The surface covered by the binder lay on an HTH marR-type domain-containing protein from Alphaproteobacteria, and consisted of helical stretches and adjoining loops that mixed nonpolar, polar and charged side chains. All structures and outcomes below came from a computational model and remain unverified by experiment.

The target sequence was: MAFPADTGSSYDLDKQVGFRLRLAMQKHTDIFFKNMDLGLTQAQFATMARLRTTGACSQNQLGRSVGLDTASMVGVIRRLKARKLISIAKNKEDRRRVIIDLTAAGHMLIGNAIEMGTRANEQTLAPLTATQRKQLISLLSLLVASEDDAPEE

The starting binder, a 66-residue minibinder, was: MAEILRKIRDDIDEKLEVEMERIIKELKKINDGGEYKKLKKKVEYAYNMAAEKVDRAVEKLIKAAQ

Predicted structure:
């Protein structure tokens, strides 16, 4: 026996942004997995892609630029270091900080991985027109922007 | 405390890798064609995700202990 619908004050899950973002991210995660043949998680891929673009940088700068908290960034760096895809050096001006950079192997792997990431991006966005894709990225950027954020690409 | 927790993290990581490699070897005995490649990729991804989660959890514990 079904319960009667509540027509006066019903919470509408389908209109909740958190629900919609979770479903979209779940779908994108599946698509990314299908396309990424080089054993990179999304966080590992984003980290290496950022390093390719910006070059060597501190761990904190890297974490902020890819949206990972400190604990997650420590783990990502540990995984990438274990595969010899990044190098870690102490900052001689502040020994409590480390400088992260891609190794030669890291540069080669991310160069191959970018094609796979691009395919995943295209597949996730396939239901959208070119205009809608630009609108989606712009709106998502607004949702995650902070008052003092600066573009880092 | 942080040193002990990092040692536990490393131990878990080693055990995850050993089990991943064992499972992949068993999969190859069953099928070494295209299906093997797909299954190997799924197993590797699952273990990589698990290792990231363990790393993150241990780092949170270290920070809480400080």
């Amino acid at each position: 026996m079904a319960f009667p619908a509540d027509t006066g004050s019903s919470y509408d899950l389908d209109k909740q942004v958190g629900f919609r973002l979770r479903l979209a991210m779940q779908k994108h995660t599946d698509i990314f997995f299908k396309n990424m043949d080089l054993g990179l998680t999304q966080a590992q891929f984003a980290t290496m892609a950022r390093l390719r673009t910006t070059g060597a940088c501190s761990q904190n700068q890297l974490g902020r630029s890819v949206g990972l908290d400190t604990a997650s960034m420590v783990g990502v760096i540990r995984r990438l270091k274990a595969r010899k895809l990044i190098s870690i050096a102490k900052n001689k001006e502040d020994r409590r900080r480390v400088i992260i950079d891609l190794t030669a192997a890291g540069h080669m792997l991310i160069g191959n991985a970018i094609e796979m990431g691009t395919r995943a991006n295209e597949q996730t966005l396939a239901p959208l027109t070119a205009t809608q894709r630009k609108q989606l990225i712009s709106l998502l950027s607004l949702l995650v922007a902070s008052e003092d954020d600066a573009p880092e690409e | 405390m942080a040193e002990i927790l990092r040692k536990i993290r490393d131990d878990i990581d080693e055990k995850l890798e050993v089990e991943m490699e064992r499972i992949i070897k068993e999969l190859k005995k069953i099928n070494d064609g295209g299906e093997y490649k797909k299954l190997k990729k799924k197993v590797e991804y699952a273990y990589n995700m698990a290792a990231e989660k363990v790393d993150r959890a241990v780092e949170k514990l270290i920070k809480a202990a400080q």

Each candidate was made from the best design so far, called the parent sequence, and compared with it. Substitutions always refer to the binder.

The first candidate carried E44I, in helix 2. The starting binder had no reliable pose on the target, so E44 had no known partners. Introducing the substitution brought no shift in predicted binding. The pose remained uncertain, and the change was not kept.

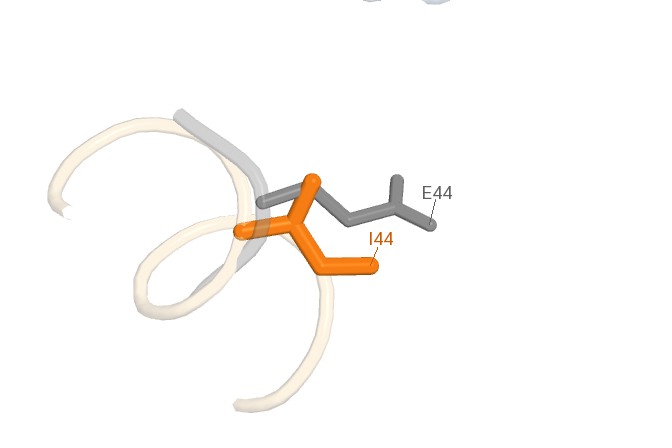
E44I, with the old side chain gray and the new one orange; no target residue, otherwise blue, is near enough to appear. In every panel, a dashed line is a polar contact in that particular model; a bond that most other predictions lack is treated as absent in the text.

R9M/A51I altered one position in each helix, neither with definable contacts. With the pair in place, predicted binding was weaker than for the parent sequence. There was still no settled pose to explain the result or apportion it.

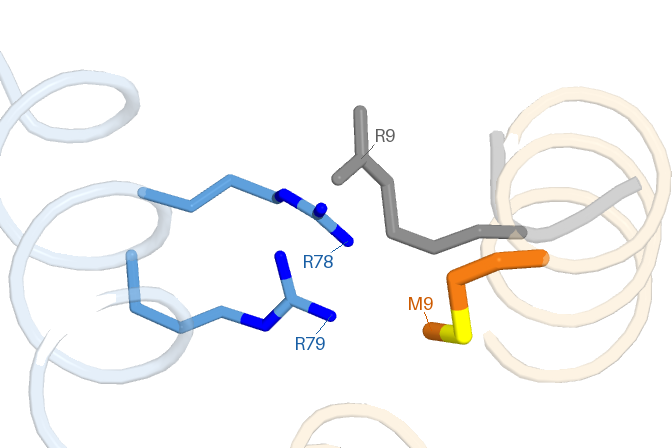
R9M beside target R78 and R79.

N31F replaced a polar loop residue, likewise without known partners, by an aromatic one. The modelled interaction with the target benefited, and N31F was carried forward. The binder now had a definable pose, yet F31 made no lasting target contact. Its effect may have been indirect, through the arrangement of the two helices.

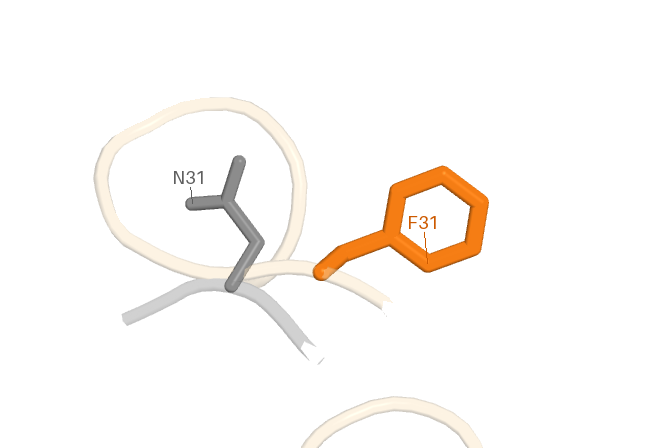
N31F, with no target residue close enough to draw.

K63N changed a helix 2 lysine that only grazed target T70. Binding was expected to stay level with the parent sequence, which was retained. N63 had no consistent partner, suggesting that this peripheral contact mattered little.

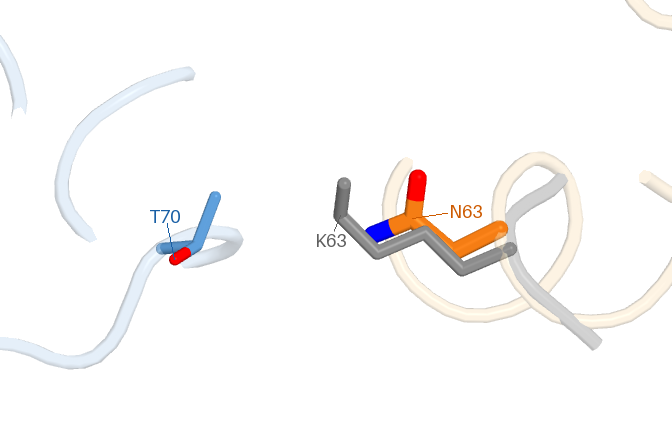
K63N near target T70.

D13E lengthened a helix 1 side chain that formed salt bridges with target R78 and R79. The variant kept its predicted affinity and was not adopted. E13 reached both arginines, although binder K41 lost a hydrogen bond to the backbone of target M36. Either length of acidic side chain apparently served.

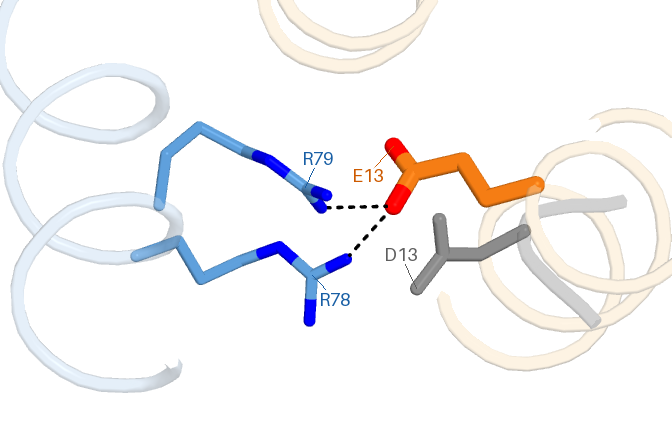
D13E with target R78 and R79.

E52V replaced a helix 2 glutamate that hydrogen-bonded to, and lay against, target T41 and Q44. The result was a steep decline in predicted binding, and the model could no longer place the binder reliably. Valine is short, cannot make side-chain hydrogen bonds and is less suited to helices, so the substitution probably removed a polar anchor.

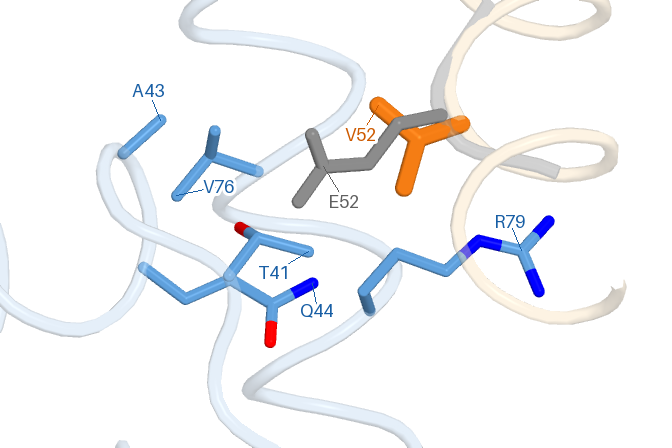
E52V superimposed on the parent's pose, with target T41, A43, Q44, V76 and R79.

K41F/E59S changed two helix 2 positions. K41 had formed a salt bridge with target D37, rested against F33 and hydrogen-bonded to the backbone of F33, K34 and M36, while E59 lay against target A71 and V74. With both substitutions in place, predicted binding was stronger, and this candidate became the parent sequence.

F41 packed against target loop residues D37, L38 and G39, and S59 hydrogen-bonded to target D69. Binder Y45 gained contacts with target G39 and L40, and binder Y47 with target R79, while binder R9 and D10 lost theirs with target R78. Aromatic packing on the loop may have helped, as may separating the like charges of R9 and R78, but neither substitution was tested alone.

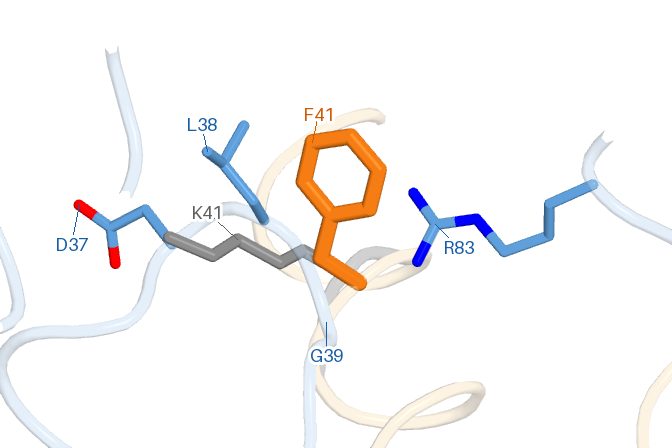
K41F, with the old binder superimposed on the new pose, beside target D37, L38, G39 and R83.

L27A shortened a helix 1 leucine that had no persistent target contact. The modelled interaction suffered severely, and the pose became uncertain. Interface contacts did not explain this; the leucine may have supported the binder's own hydrophobic core.

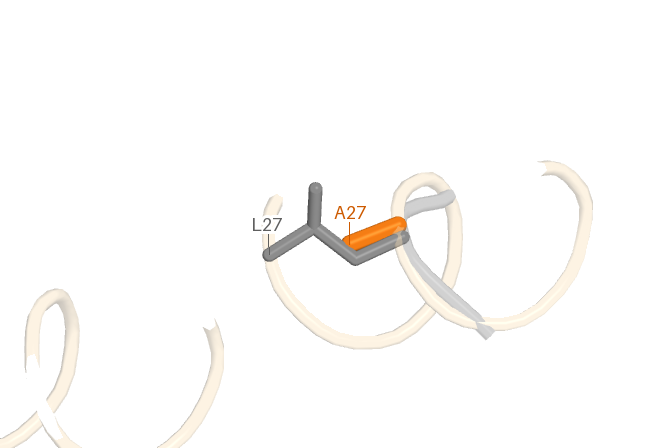
L27A superimposed on the parent's pose, with no target residue in range.

Y45I/A51V placed two branched side chains in helix 2. Y45 had covered target F33, G39, L40 and T41, and A51 had sat against target R79. Binding was expected to fall far below that of the parent sequence, and no dependable pose remained. Loss of the broad ring, crowding at position 51, or both could have been responsible.

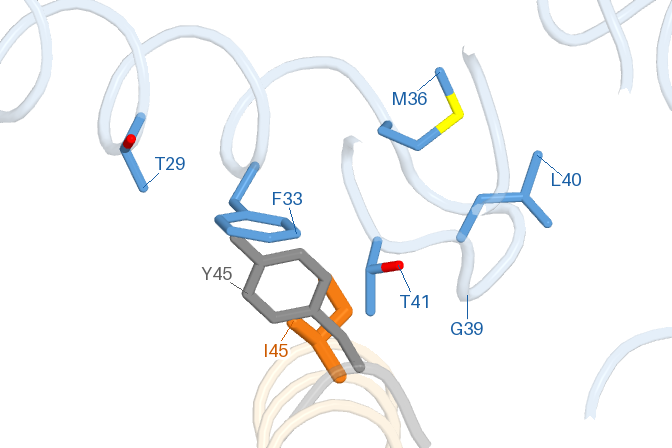
Y45I with target T29, F33, M36, G39, L40 and T41.

K42L replaced a helix 2 lysine that leaned on target F33. The variant held its predicted affinity, and the parent sequence stood. L42 also packed against F33, suggesting that lysine's hydrocarbon stem already supplied what leucine offered.

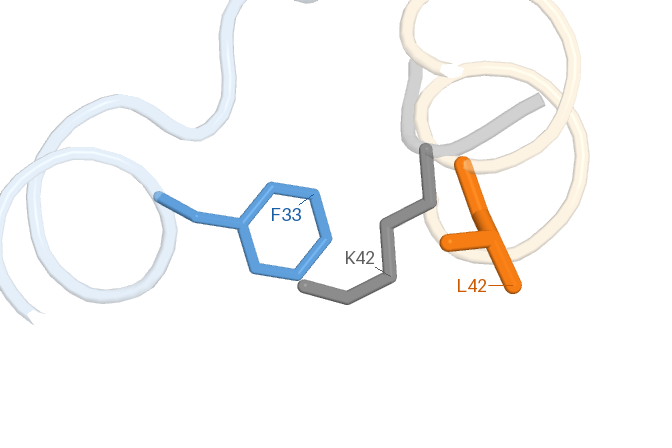
K42L against target F33.

M49Y exchanged a flexible helix 2 residue, in contact with target T41, for an aromatic one. It brought an improvement in predicted binding and was retained. Y49 only brushed target T29 and T41, but binder K42 gained a salt bridge with target D37 and a hydrogen bond to the backbone of F33. The benefit may have come from a small adjustment in how the helix sat.

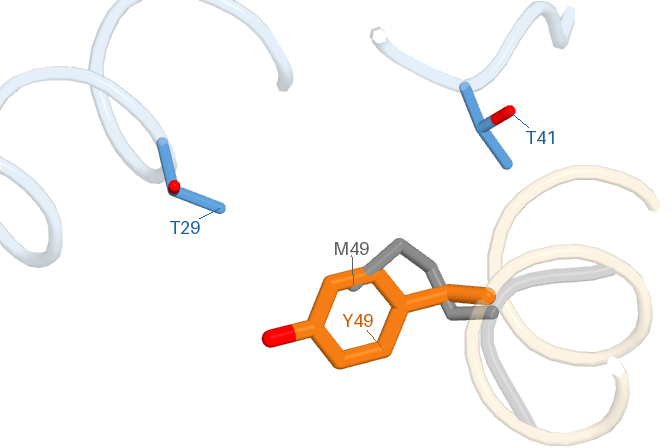
M49Y near target T29 and T41.

A51L/D55T altered two helix 2 residues facing target R79, which A51 packed against and D55 held in a salt bridge. With these in place, predicted binding was much weaker, and the binder lacked a reliable pose. Threonine removed the complementary charge and leucine added bulk, but their effects could not be separated.

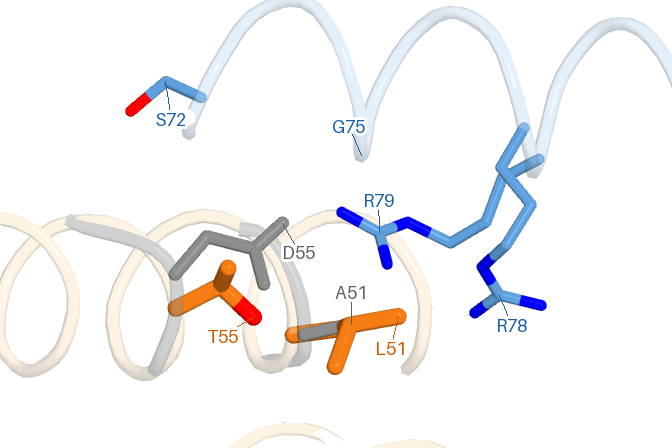
D55T and A51L superimposed on the parent's pose, with target S72, G75, R78 and R79.

Y45N put a small polar side chain in place of the ring spanning target F33, G39, L40 and T41. The modelled interaction suffered. N45 still touched F33 and G39 and hydrogen-bonded to the backbone of T41, but no longer reached L40. Binder Y49 settled against target T29, F33 and T41, while binder F41 lost target L38 and binder N48 lost its hydrogen bond to target Q44. The new contacts apparently could not replace the ring's broad coverage.

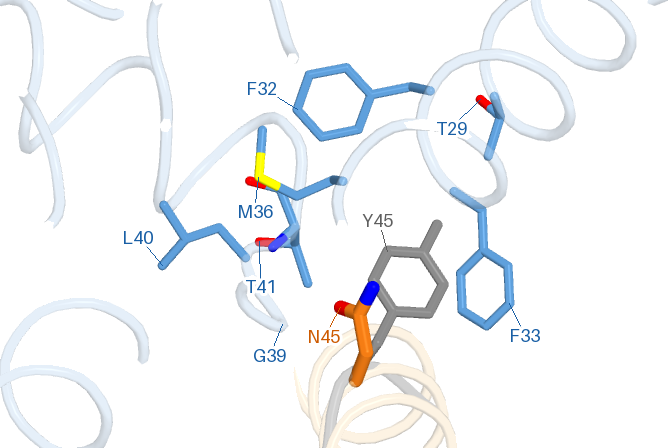
Y45N with target T29, F32, F33, M36, G39, L40 and T41.

E44I was then tried on the current parent sequence, in which E44 lightly touched target G39 and R83. Binding was expected to increase, and the substitution was carried forward. I44 packed against R83, plausibly using the nonpolar portion of the arginine. The same substitution had been neutral in the starting binder, perhaps because such a contact could help only once the pose was established.

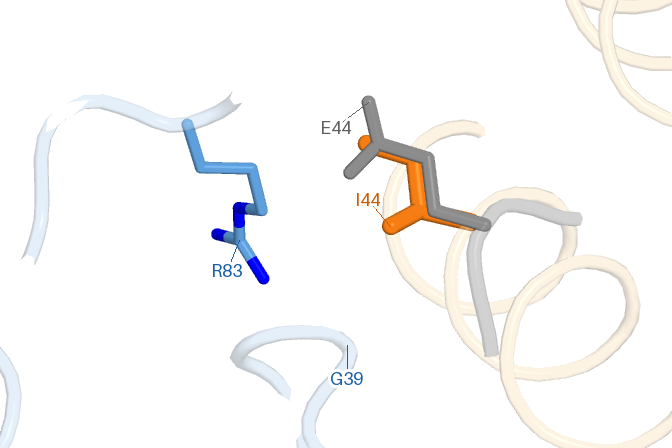
E44I with target G39 and R83.

I30K/V43A changed one residue in each helix, neither in regular contact with the target. The variant gained predicted affinity and became the parent sequence. Neither new residue engaged the target, and binder K42 lost its hydrogen bond to the backbone of target F33. The contacts therefore did not explain the gain, and neither substitution could be credited alone.

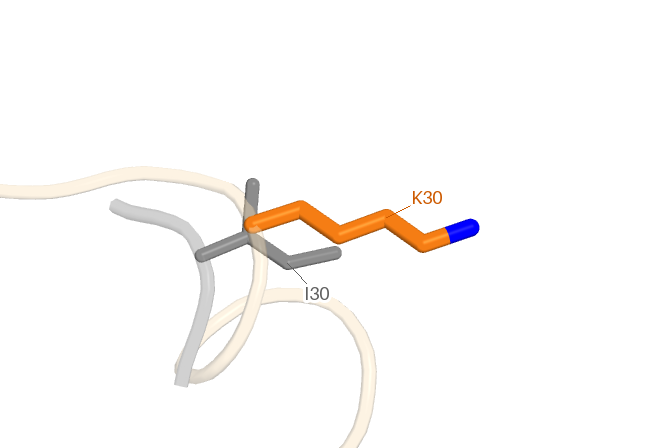
I30K, with no target residue close enough to show.

Y47E replaced a helix 2 tyrosine lying against target R79 with an acidic residue. This brought a decline in predicted binding. E47 formed no lasting contact, despite its opposite charge, and binder N48 lost its hydrogen bond to target Q44. A flat ring, which can lie along an arginine, seemed to suit this position better.

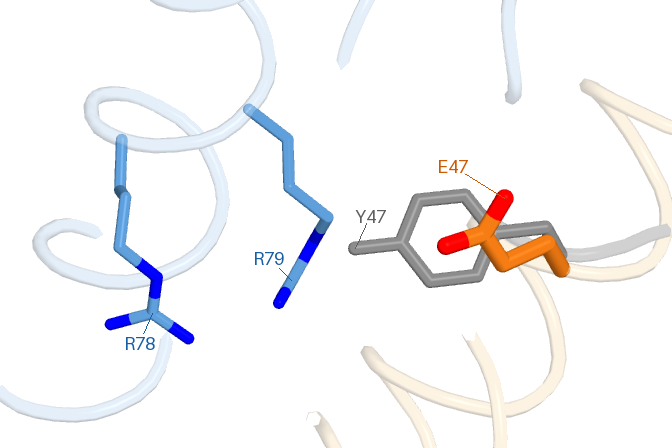
Y47E with target R78 and R79.

The best design overall carried I30K/N31F/K41F/V43A/E44I/M49Y/E59S. It had a confidently modelled interface and was predicted to bind far better than the starting binder.

Its sequence was: MAEILRKIRDDIDEKLEVEMERIIKELKKKFDGGEYKKLKFKAIYAYNYAAEKVDRAVSKLIKAAQ

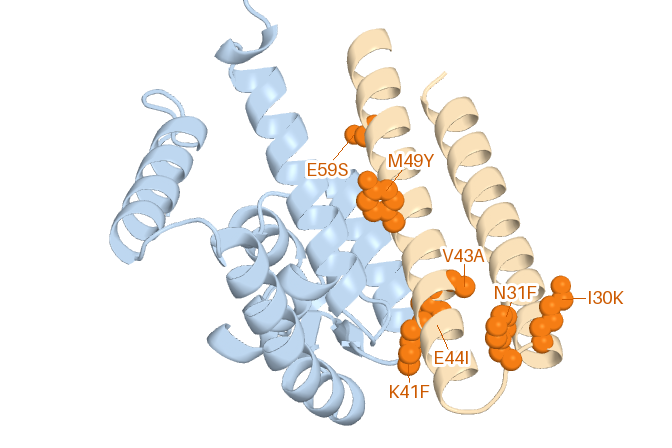
The final complex, with the target pale blue, the binder pale orange and side chains that differ from the start as orange spheres.

The predictions favored an interface carried mainly by binder helix 2. Against target F33 and the loop from D37 to T41, they favored the aromatic F41 and Y45, although F41 was introduced only as part of a pair. Either lysine or leucine at binder position 42 could rest on F33. Nearby, binder E52 and N48 supplied hydrogen bonds to target T41 and Q44, respectively.

Around the target's arginines, the predictions favored both charge and packing. Binder D13, for which glutamate also served, paired with R78 and R79, and binder D55 with R79. Binder Y47 and the small A51 lay against R79, while isoleucine at position 44 suited the edge by R83. With little or no direct contact, F31, Y49 and the K30/A43 pair were also favored.

The predictions argued against trading Y45 for a small polar residue, Y47 for an acid or E52 for valine, and against shortening L27 even though it lay outside the interface. Enlarging A51 and removing the charge of D55 also appeared best avoided, though both were tested only alongside other substitutions.